Client: Which surface of my target, a DUF3237 family protein, does this minibinder cover?

Target: METITKSLDINSAVKHLFDEEISLTGITEFGISWEDLISGNVVLPPQGTRFNIAFEGKVFGEKINGDIKGVDYLYVRSDGKFELNIQASILTDDGVMIHIQESGVSSPNPDGTAKLNLNLSFLTNSQEYNWLNQKQIWAVGIVDMVQGNVSMKCYTN

Starting binder: NPPFLDLSRDQLIRIMAGYIRYLAEQAGIKSPSDLLDGGGEDSSPKFRRMVKKLQKRFPEFSEEEIAEIIREVLSQ

Backbone model:
């Protein structure tokens, strides 16, 4: 009994996977401007609003290096919280495509930044990278919503 | 490099104005006179702290430009 419970401990299992440096490259608005959202000069409707936010950047890590790109299909709740829903891909420096699905909830700051806390799900058929398919992967970071820059640190168990 | 949002100066000032109102609320500043705690704006510690924090966040604006924006925002 106790041996099984102890095997579930996650004490020193946290490992850095890679860092991300990302630029936001485009935004599609659905009735509310991104600027009005950032400034707080808007009353959000009961259904909330959406933005499709394209991005691209680089990933840097011991085992994974390459180019990342994708889209955040962002849902902004009527209470102002961000529900992130990201579909992305990494093209590794050695030519492998990795699919990434990301999700999380964030609260924007009044200075036009937001802290990001994301759960990541990786998918690849590559024998070199398929160990990612069963990992718990998460990231923390910060976005500058005005300048369109994102820095992320990504971890795994 | 084109900017992500291609924001005009007026749009940036609207974003900054929202942040100014937040900073004022956190500091207990309810009117422009609360910033002037012993002299003109240039000698007020609260005013200078706000200007420097805003310039760090919005480096495309000078301290003088930011000071004018603070005055306008807090004057209503």
């Amino acid at each position: 009994m106790e041996t099984i419970t102890k095997s579930l401990d996650i004490n020193s299992a946290v490992k850095h996977l890679f860092d991300e440096e990302i630029s936001l490259t485009g935004i599609t608005e659905f009735g509310i401007s991104w600027e009005d959202l950032i400034s707080g000069n808007v009353v959000l409707p009961p259904q909330g609003t959406r933005f499709n936010i394209a991005f691209e950047g680089k990933v840097f890590g011991e085992k994974i290096n390459g180019d990342i790109k994708g889209v955040d299909y962002l849902y902004v709740r009527s209470d102002g919280k961000f529900e992130l829903n990201i579909q992305a891909s990494i093209l590794t420096d050695d030519g492998v495509m990795i699919h990434i699905q990301e999700s999380g909830v964030s609260s924007p700051n009044p200075d036009g930044t937001a802290k990001l806390n994301l759960n990541l799900s990786f998918l690849t058929n590559s024998q070199e990278y398929n160990w990612l398919n069963q990992k718990q992967i998460w990231a923390v970071g910060i976005v500058d919503m005005v300048q369109g820059n994102v820095s992320m640190k990504c971890y795994t168990n | 490099n084109p900017p992500f949002l291609d924001l005009s100066r007026d749009q940036l000032i609207r974003i900054m104005a929202g942040y100014i109102r937040y900073l004022a609320e956190q500091a207990g500043i309810k009117s422009p006179s609360d910033l002037l705690d012993g002299g003109g704006e240039d000698s007020s510690p609260k005013f200078r702290r706000m200007v420097k924090k805003l310039q760090k966040r919005f480096p495309e604006f000078s301290e003088e430009e930011i000071a004018e924006i603070i005055r306008e925002v807090l004057s209503q």

Consultant: It covers the target's Leu24–Ile27 strand, a helix bearing Trp34, Glu35 and Ile38, and loops around Pro110 and Val146. All structures and binding outcomes here come from computation, not experiment.

Client: Binder Leu5 rests on target Trp34, and Glu60 grazes target Gln147. Is Leu5→Lys/Glu60→Asp enhancing, neutral or detrimental?

Consultant: Neutral, as predicted here, so the start remains the incumbent, our best so far. Lys5 keeps target Trp34 and adds salt bridges to Glu29 and Glu35, perhaps too exposed to help.

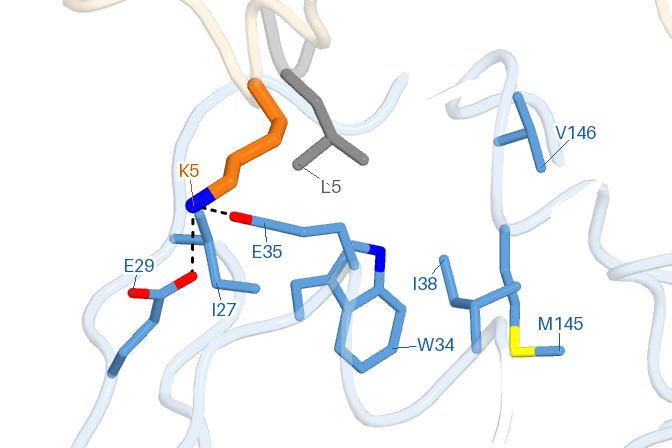
Leu5→Lys, old side chain gray and new orange, with target Glu29, Trp34 and Glu35 in blue. Dashes in these pictures mark polar contacts in a single prediction; a bond that most other predictions lack is treated as absent in the text.

Client: Phe4 covers the target strand, Gln11 touches target Glu35, and Arg14 pairs with target Glu35 and Asp36. Does Phe4→Asp/Gln11→Ser/Arg14→Glu cost affinity?

Consultant: Yes, predicted affinity falls sharply, with no reliable binding arrangement. Lost aromatic packing and repulsion between acids are plausible causes.

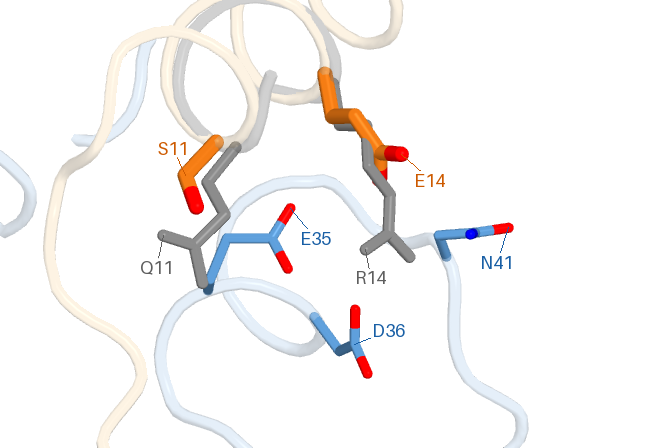
Arg14→Glu/Gln11→Ser on the earlier pose, near target Glu35 and Asp36.

Client: Leu7 touches target Glu35; binder Asn1 and Asp6 lack steady partners. Would skipping Asn1→Ser/Asp6→Lys/Leu7→Phe mean missing a better binder?

Consultant: Yes, it is predicted to bind far better and becomes the incumbent. Phe7 additionally reaches target Ile38 and Val146, probably filling a hydrophobic patch, though the other replacements may contribute.

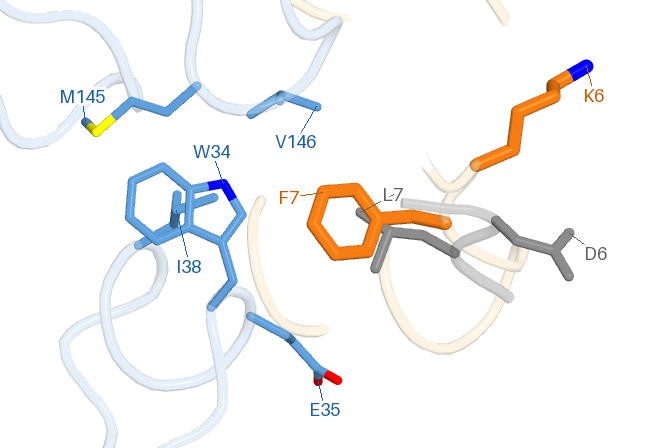
Leu7→Phe/Asp6→Lys with target Glu35, Ile38 and Val146.

Client: Phe7 occupies that patch, Ile15 meets target Glu35 and Ile38, and Glu60 skims target Gln147. Does Phe7→Arg/Ile15→Lys/Glu60→Asn gain or lose affinity?

Consultant: It loses heavily in the model and cannot be placed confidently. Burying two positive charges is probably costly.

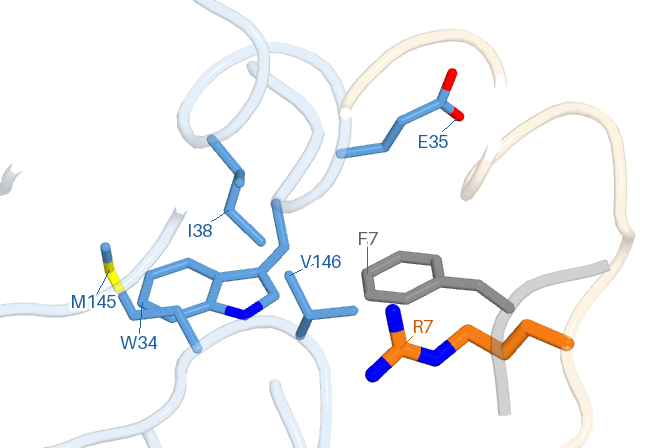
Phe7→Arg on the earlier pose, near target Ile38 and Val146.

Client: Gln11 hydrogen-bonds to target Glu35, and Leu12 brushes target Val146. How does Gln11→Arg/Leu12→Asp compare with the incumbent?

Consultant: It probably underperforms badly. The binder sits differently, with Arg11 on target Ser23 and Asp12 unpartnered. A charge near target Val146 may disfavor the original placement.

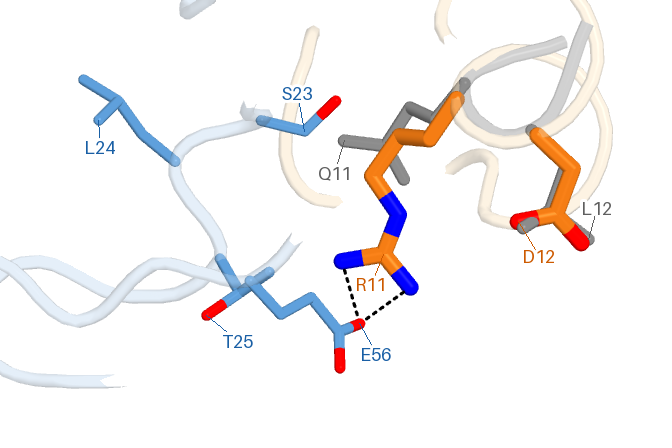
Gln11→Arg/Leu12→Asp in the mutant's pose, near target Ser23 and Leu24.

Client: Pro2 grazes target Glu56, Phe4 lies on the target strand, and Ile15 on its helix. How would you classify Pro2→Glu/Phe4→Trp/Ile15→Tyr?

Consultant: Strongly detrimental, by prediction, with no dependable pose. The larger rings may not fit, and Glu2 may repel target Glu56.

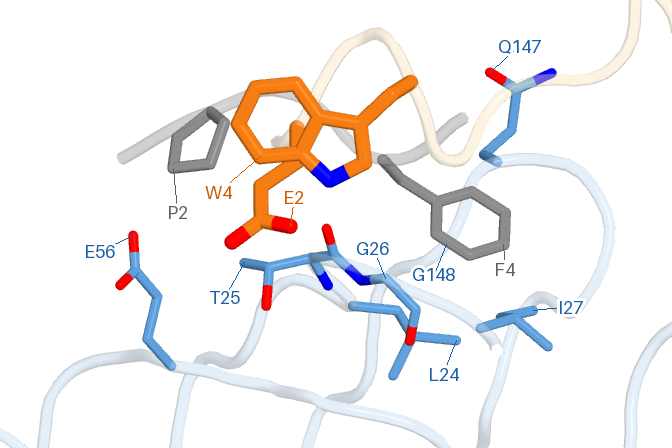
Phe4→Trp/Pro2→Glu on the earlier pose, near target Leu24, Ile27 and Glu56.

Client: Phe7 fills the patch, Tyr22 leans on target Pro110, and binder Phe58 has no steady contact. Do we lose affinity with Phe7→Asn/Tyr22→Leu/Phe58→Met?

Consultant: Yes, computed affinity plunges, and no convincing complex forms. Small, polar asparagine likely covers the patch poorly.

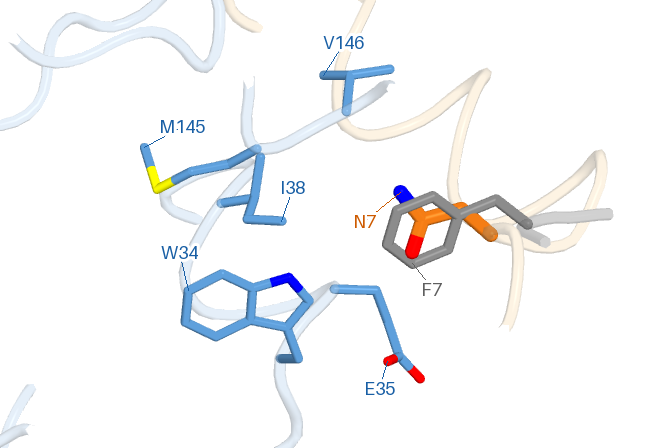
Phe7→Asn with target Trp34, Ile38 and Val146.

Client: Ile15 meets the target helix and Tyr22 target Pro110, while Arg57 bonds to target Asp144 and the Asp111–Gly112 backbone. Would dropping Ile15→Lys/Tyr22→Leu/Arg57→Tyr forfeit an improvement?

Consultant: No, predicted binding declines steeply, leaving the pose uncertain. Tyrosine cannot reproduce arginine's salt bridge, and lysine may resist burial.

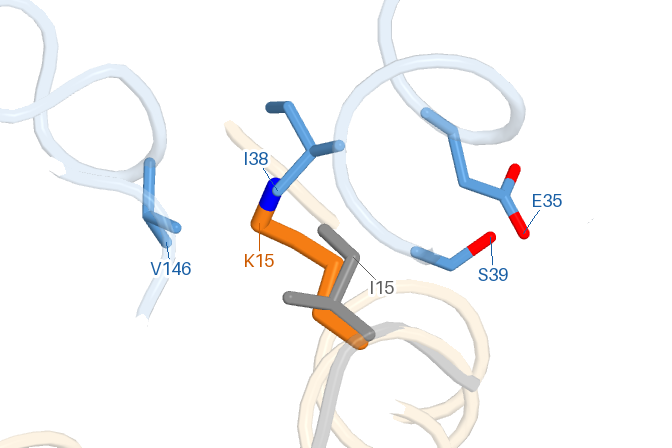
Ile15→Lys on the earlier pose, near target Glu35 and Ile38.

Client: Gly18 skims target Ser39, while Tyr22 and Arg57 hold the target's Pro110 loop. Does Gly18→Ala/Tyr22→Lys/Arg57→Thr gain or lose?

Consultant: It loses predicted affinity. Ala18 meets target Ser39 and Lys22 keeps target Pro110. Thr57 still bonds to the target's Asp111 backbone, but the Asp144 salt bridge disappears, which may explain the decline.

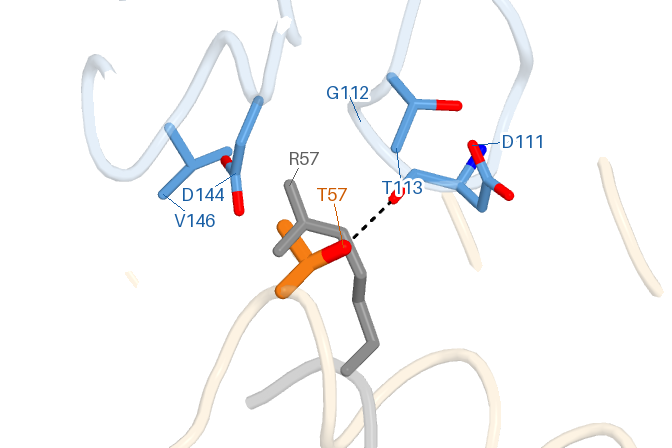
Arg57→Thr with target Asp111 and Asp144.

Client: Leu12 brushes target Val146, with Tyr22 and Arg57 on that same loop. How does Leu12→Tyr/Tyr22→Phe/Arg57→Leu measure up?

Consultant: It probably falls far below the incumbent, with no trustworthy placement. One likely reason is that leucine offers neither arginine's charge nor its side-chain hydrogen bonds.

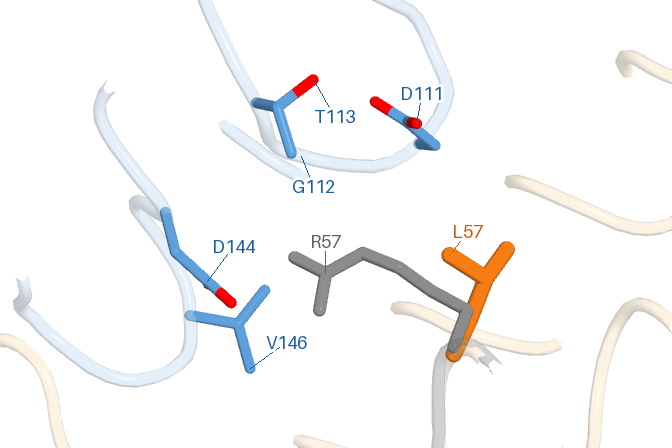
Arg57→Leu on the earlier pose, near target Asp111 and Asp144.

Client: Phe7 covers the patch, Tyr19 touches target Pro110 and Asp111, and binder Phe58 lacks a partner. What is your verdict on Phe7→Arg/Tyr19→Gln/Phe58→Lys?

Consultant: Severely detrimental in the model, without a settled pose. Removing two interface rings probably sacrifices too much packing.

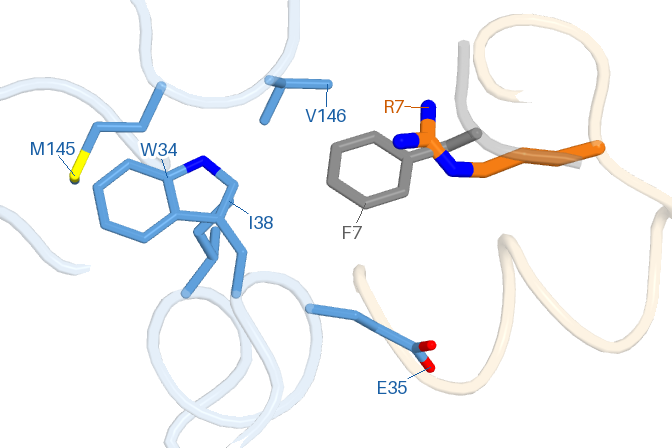
Phe7→Arg on the earlier pose, near target Trp34 and Ile38.

Client: Arg14 pairs with target Glu35, which binder Ile15 also touches. Does Arg14→Tyr/Ile15→Tyr/Phe58→Met weaken binding?

Consultant: Yes, expected affinity falls greatly, and the placement is unreliable. Tyr15 may crowd the target helix, though no mutant tests it alone.

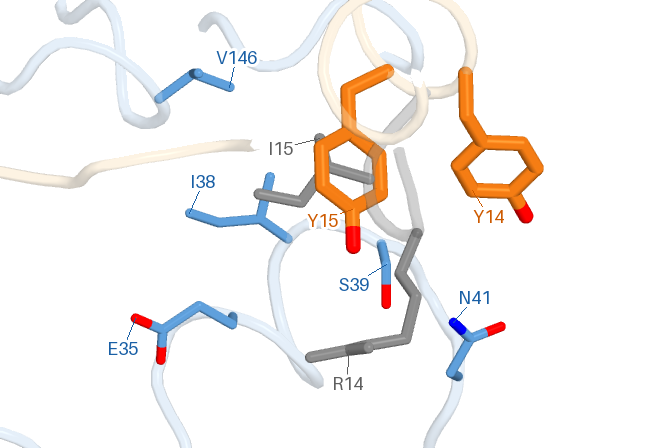
Ile15→Tyr/Arg14→Tyr with target Glu35, Ile38 and Ser39.

Client: Neither Ser1 nor Lys6 steadily touches the target. Would I miss a better binder by omitting Ser1→Asn/Lys6→Ser?

Consultant: No, predicted binding declines. The new residues make no steady contacts either, so contacts don't explain it.

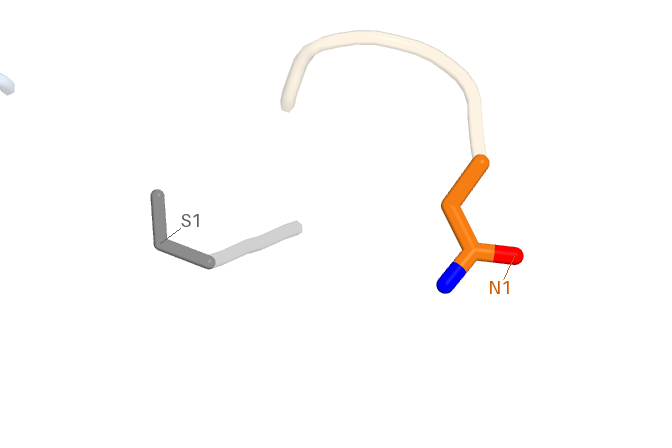
Ser1→Asn, with no target residue close enough to draw.

Client: Pro3 grazes target Thr25, Phe7 fills the patch, and Gly18 skims target Ser39. Does Pro3→Leu/Phe7→Met/Gly18→Ala gain or lose?

Consultant: Neither; modelled affinity is about unchanged, and the incumbent stays. Met7 keeps only target Val146, but binder Ile15 now reaches it too, and Ala18 presses on target Ser39, possibly compensating.

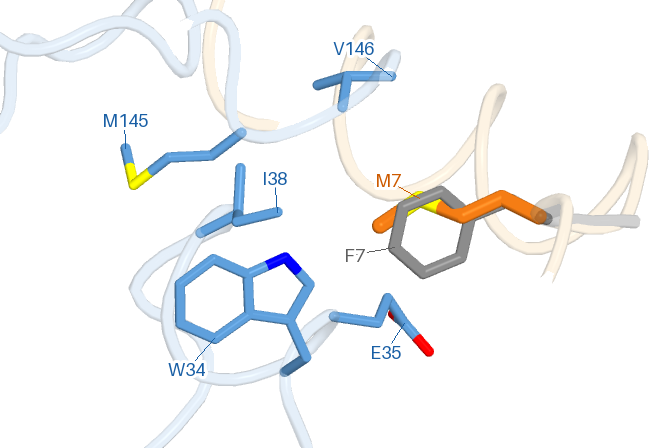
Phe7→Met with target Ile38 and Val146.

Client: Alongside Phe7 on the patch, Leu12 and Glu60 lightly touch target Val146 and Gln147, respectively. How does Phe7→Met/Leu12→Phe/Glu60→Arg compare?

Consultant: It probably underperforms. Met7 keeps target Val146, but Phe12 and Arg60 find no partners, and binder Gln11 and Tyr22 lose theirs. Since the previous mutant tolerates Met7, suspicion falls on its companions.

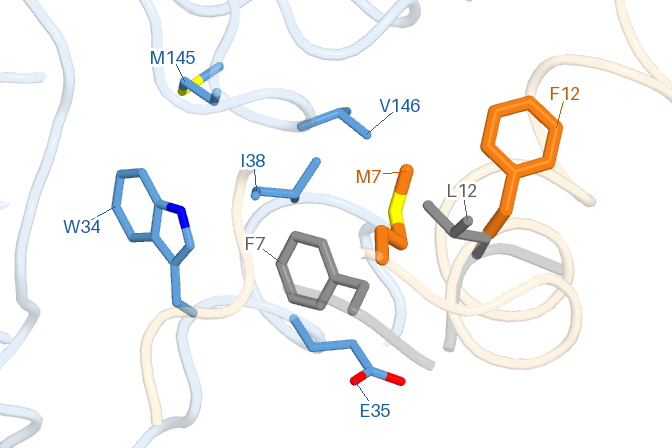
Phe7→Met/Leu12→Phe with target Ile38 and Val146.

Client: Phe4 contacts target Leu24, Ile27 and Gly148, while binder Leu12 and Glu60 make those light touches. How do you classify Phe4→Asp/Leu12→Phe/Glu60→Asn?

Consultant: Highly detrimental, by prediction, with no credible pose. Both Asp4 mutants fare badly, suggesting the strand needs a hydrophobic partner, although neither isolates that replacement.

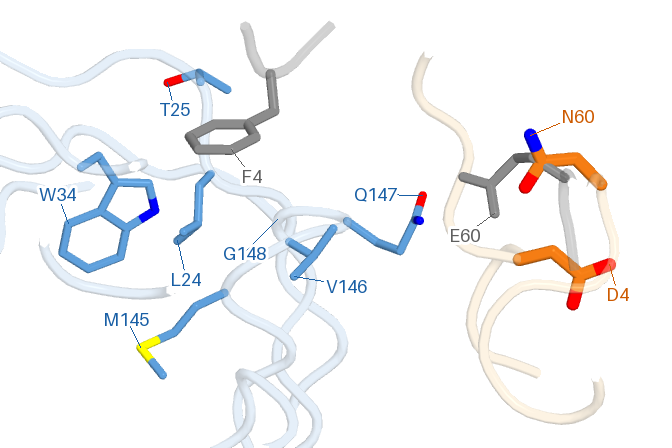
Phe4→Asp/Glu60→Asn on the earlier pose, near target Leu24 and Gln147.

Client: Gly18 skims target Ser39, and Tyr22 rests on target Pro110. Do we lose affinity with Gly18→Asn/Tyr22→Trp?

Consultant: No, we gain predicted affinity, making this the incumbent. Trp22 may give target Pro110 a broader face, and Asn18 grazes target Ser39 and Pro110. Bonds to the target helix also rearrange, so the cause is uncertain.

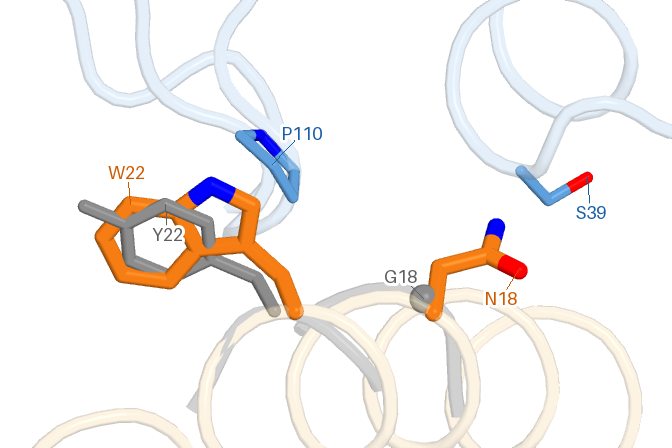
Tyr22→Trp/Gly18→Asn in the mutant's pose, near target Ser39 and Pro110.

Client: Now Pro2 brushes target Leu24 and Gln147, Gln11 meets target Glu35, Asp36 and Ser39, and Ile15 touches target Ile38 and Ser39. Would discarding Pro2→Arg/Gln11→Ser/Ile15→Leu forfeit anything?

Consultant: Yes, it is expected to bind better and becomes the incumbent. Arg2 forms a salt bridge with target Glu29, Ser11 hydrogen-bonds to target Glu35, and Leu15 spans target Ser39, Asp111 and Gly112. The backbones of Arg2 and Phe4 bond to those of target Ile27 and Thr25, plausibly helped by removing proline, which lacks an amide hydrogen.

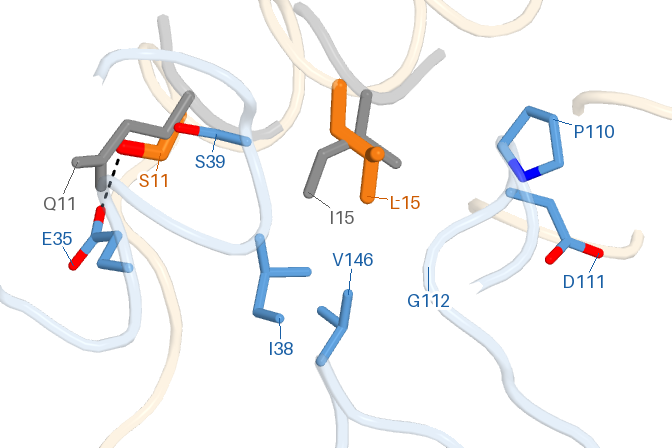
Ile15→Leu/Gln11→Ser with target Glu35, Ser39 and Asp111.

Client: Phe7 now contacts target Trp34, Glu35, Ile38 and Val146, and Trp22 covers target Pro110. How does Phe7→Glu/Trp22→Phe compare?

Consultant: It probably underperforms by a wide margin. Phe22 keeps target Pro110, but Glu7 sits in the patch beside target Glu35, which loses its hydrogen bonds to binder Ser8 and Ser11. Charge repulsion is the likely cause.

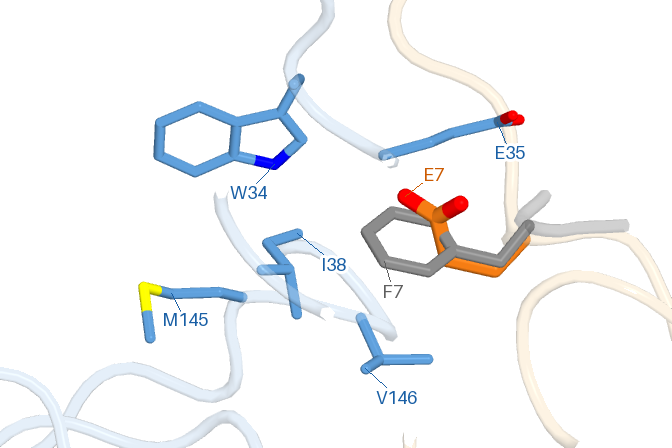
Phe7→Glu with target Glu35, Ile38 and Val146.

Client: Which design is best overall?

Consultant: The incumbent, predicted to bind far better than the start, carries Asn1→Ser/Pro2→Arg/Asp6→Lys/Leu7→Phe/Gln11→Ser/Ile15→Leu/Gly18→Asn/Tyr22→Trp.

Final binder: SRPFLKFSRDSLIRLMANYIRWLAEQAGIKSPSDLLDGGGEDSSPKFRRMVKKLQKRFPEFSEEEIAEIIREVLSQ

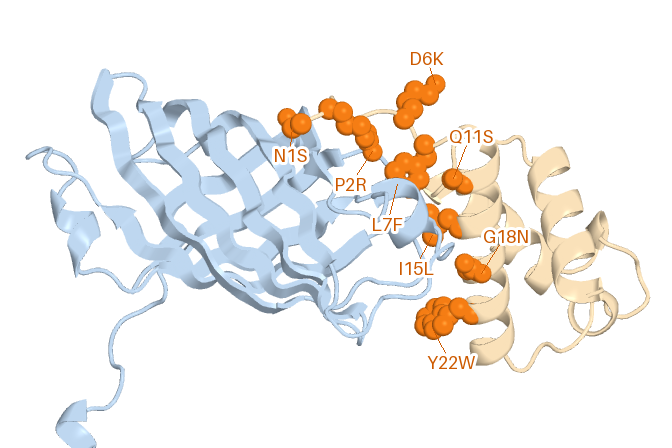
The final complex, target pale blue and binder pale orange, with side chains changed from the start as orange spheres.

Client: What does this target want from a binder?

Consultant: The predictions favor hydrophobic anchors: Phe4 on the target strand, Phe7 against target Ile38 and Val146, aliphatic Leu15, and aromatic Tyr19 and Trp22 around target Pro110. Around these, they favor Arg2 and Arg57 facing target Glu29 and Asp144, backbone pairing along the strand, and serines at binder positions 8 and 11 for target Glu35. Grouped replacements make individual effects tentative, but the predictions disfavor aspartate or tryptophan at binder position 4, charged or polar residues at 7, lysine or tyrosine at 15, and giving up Arg57.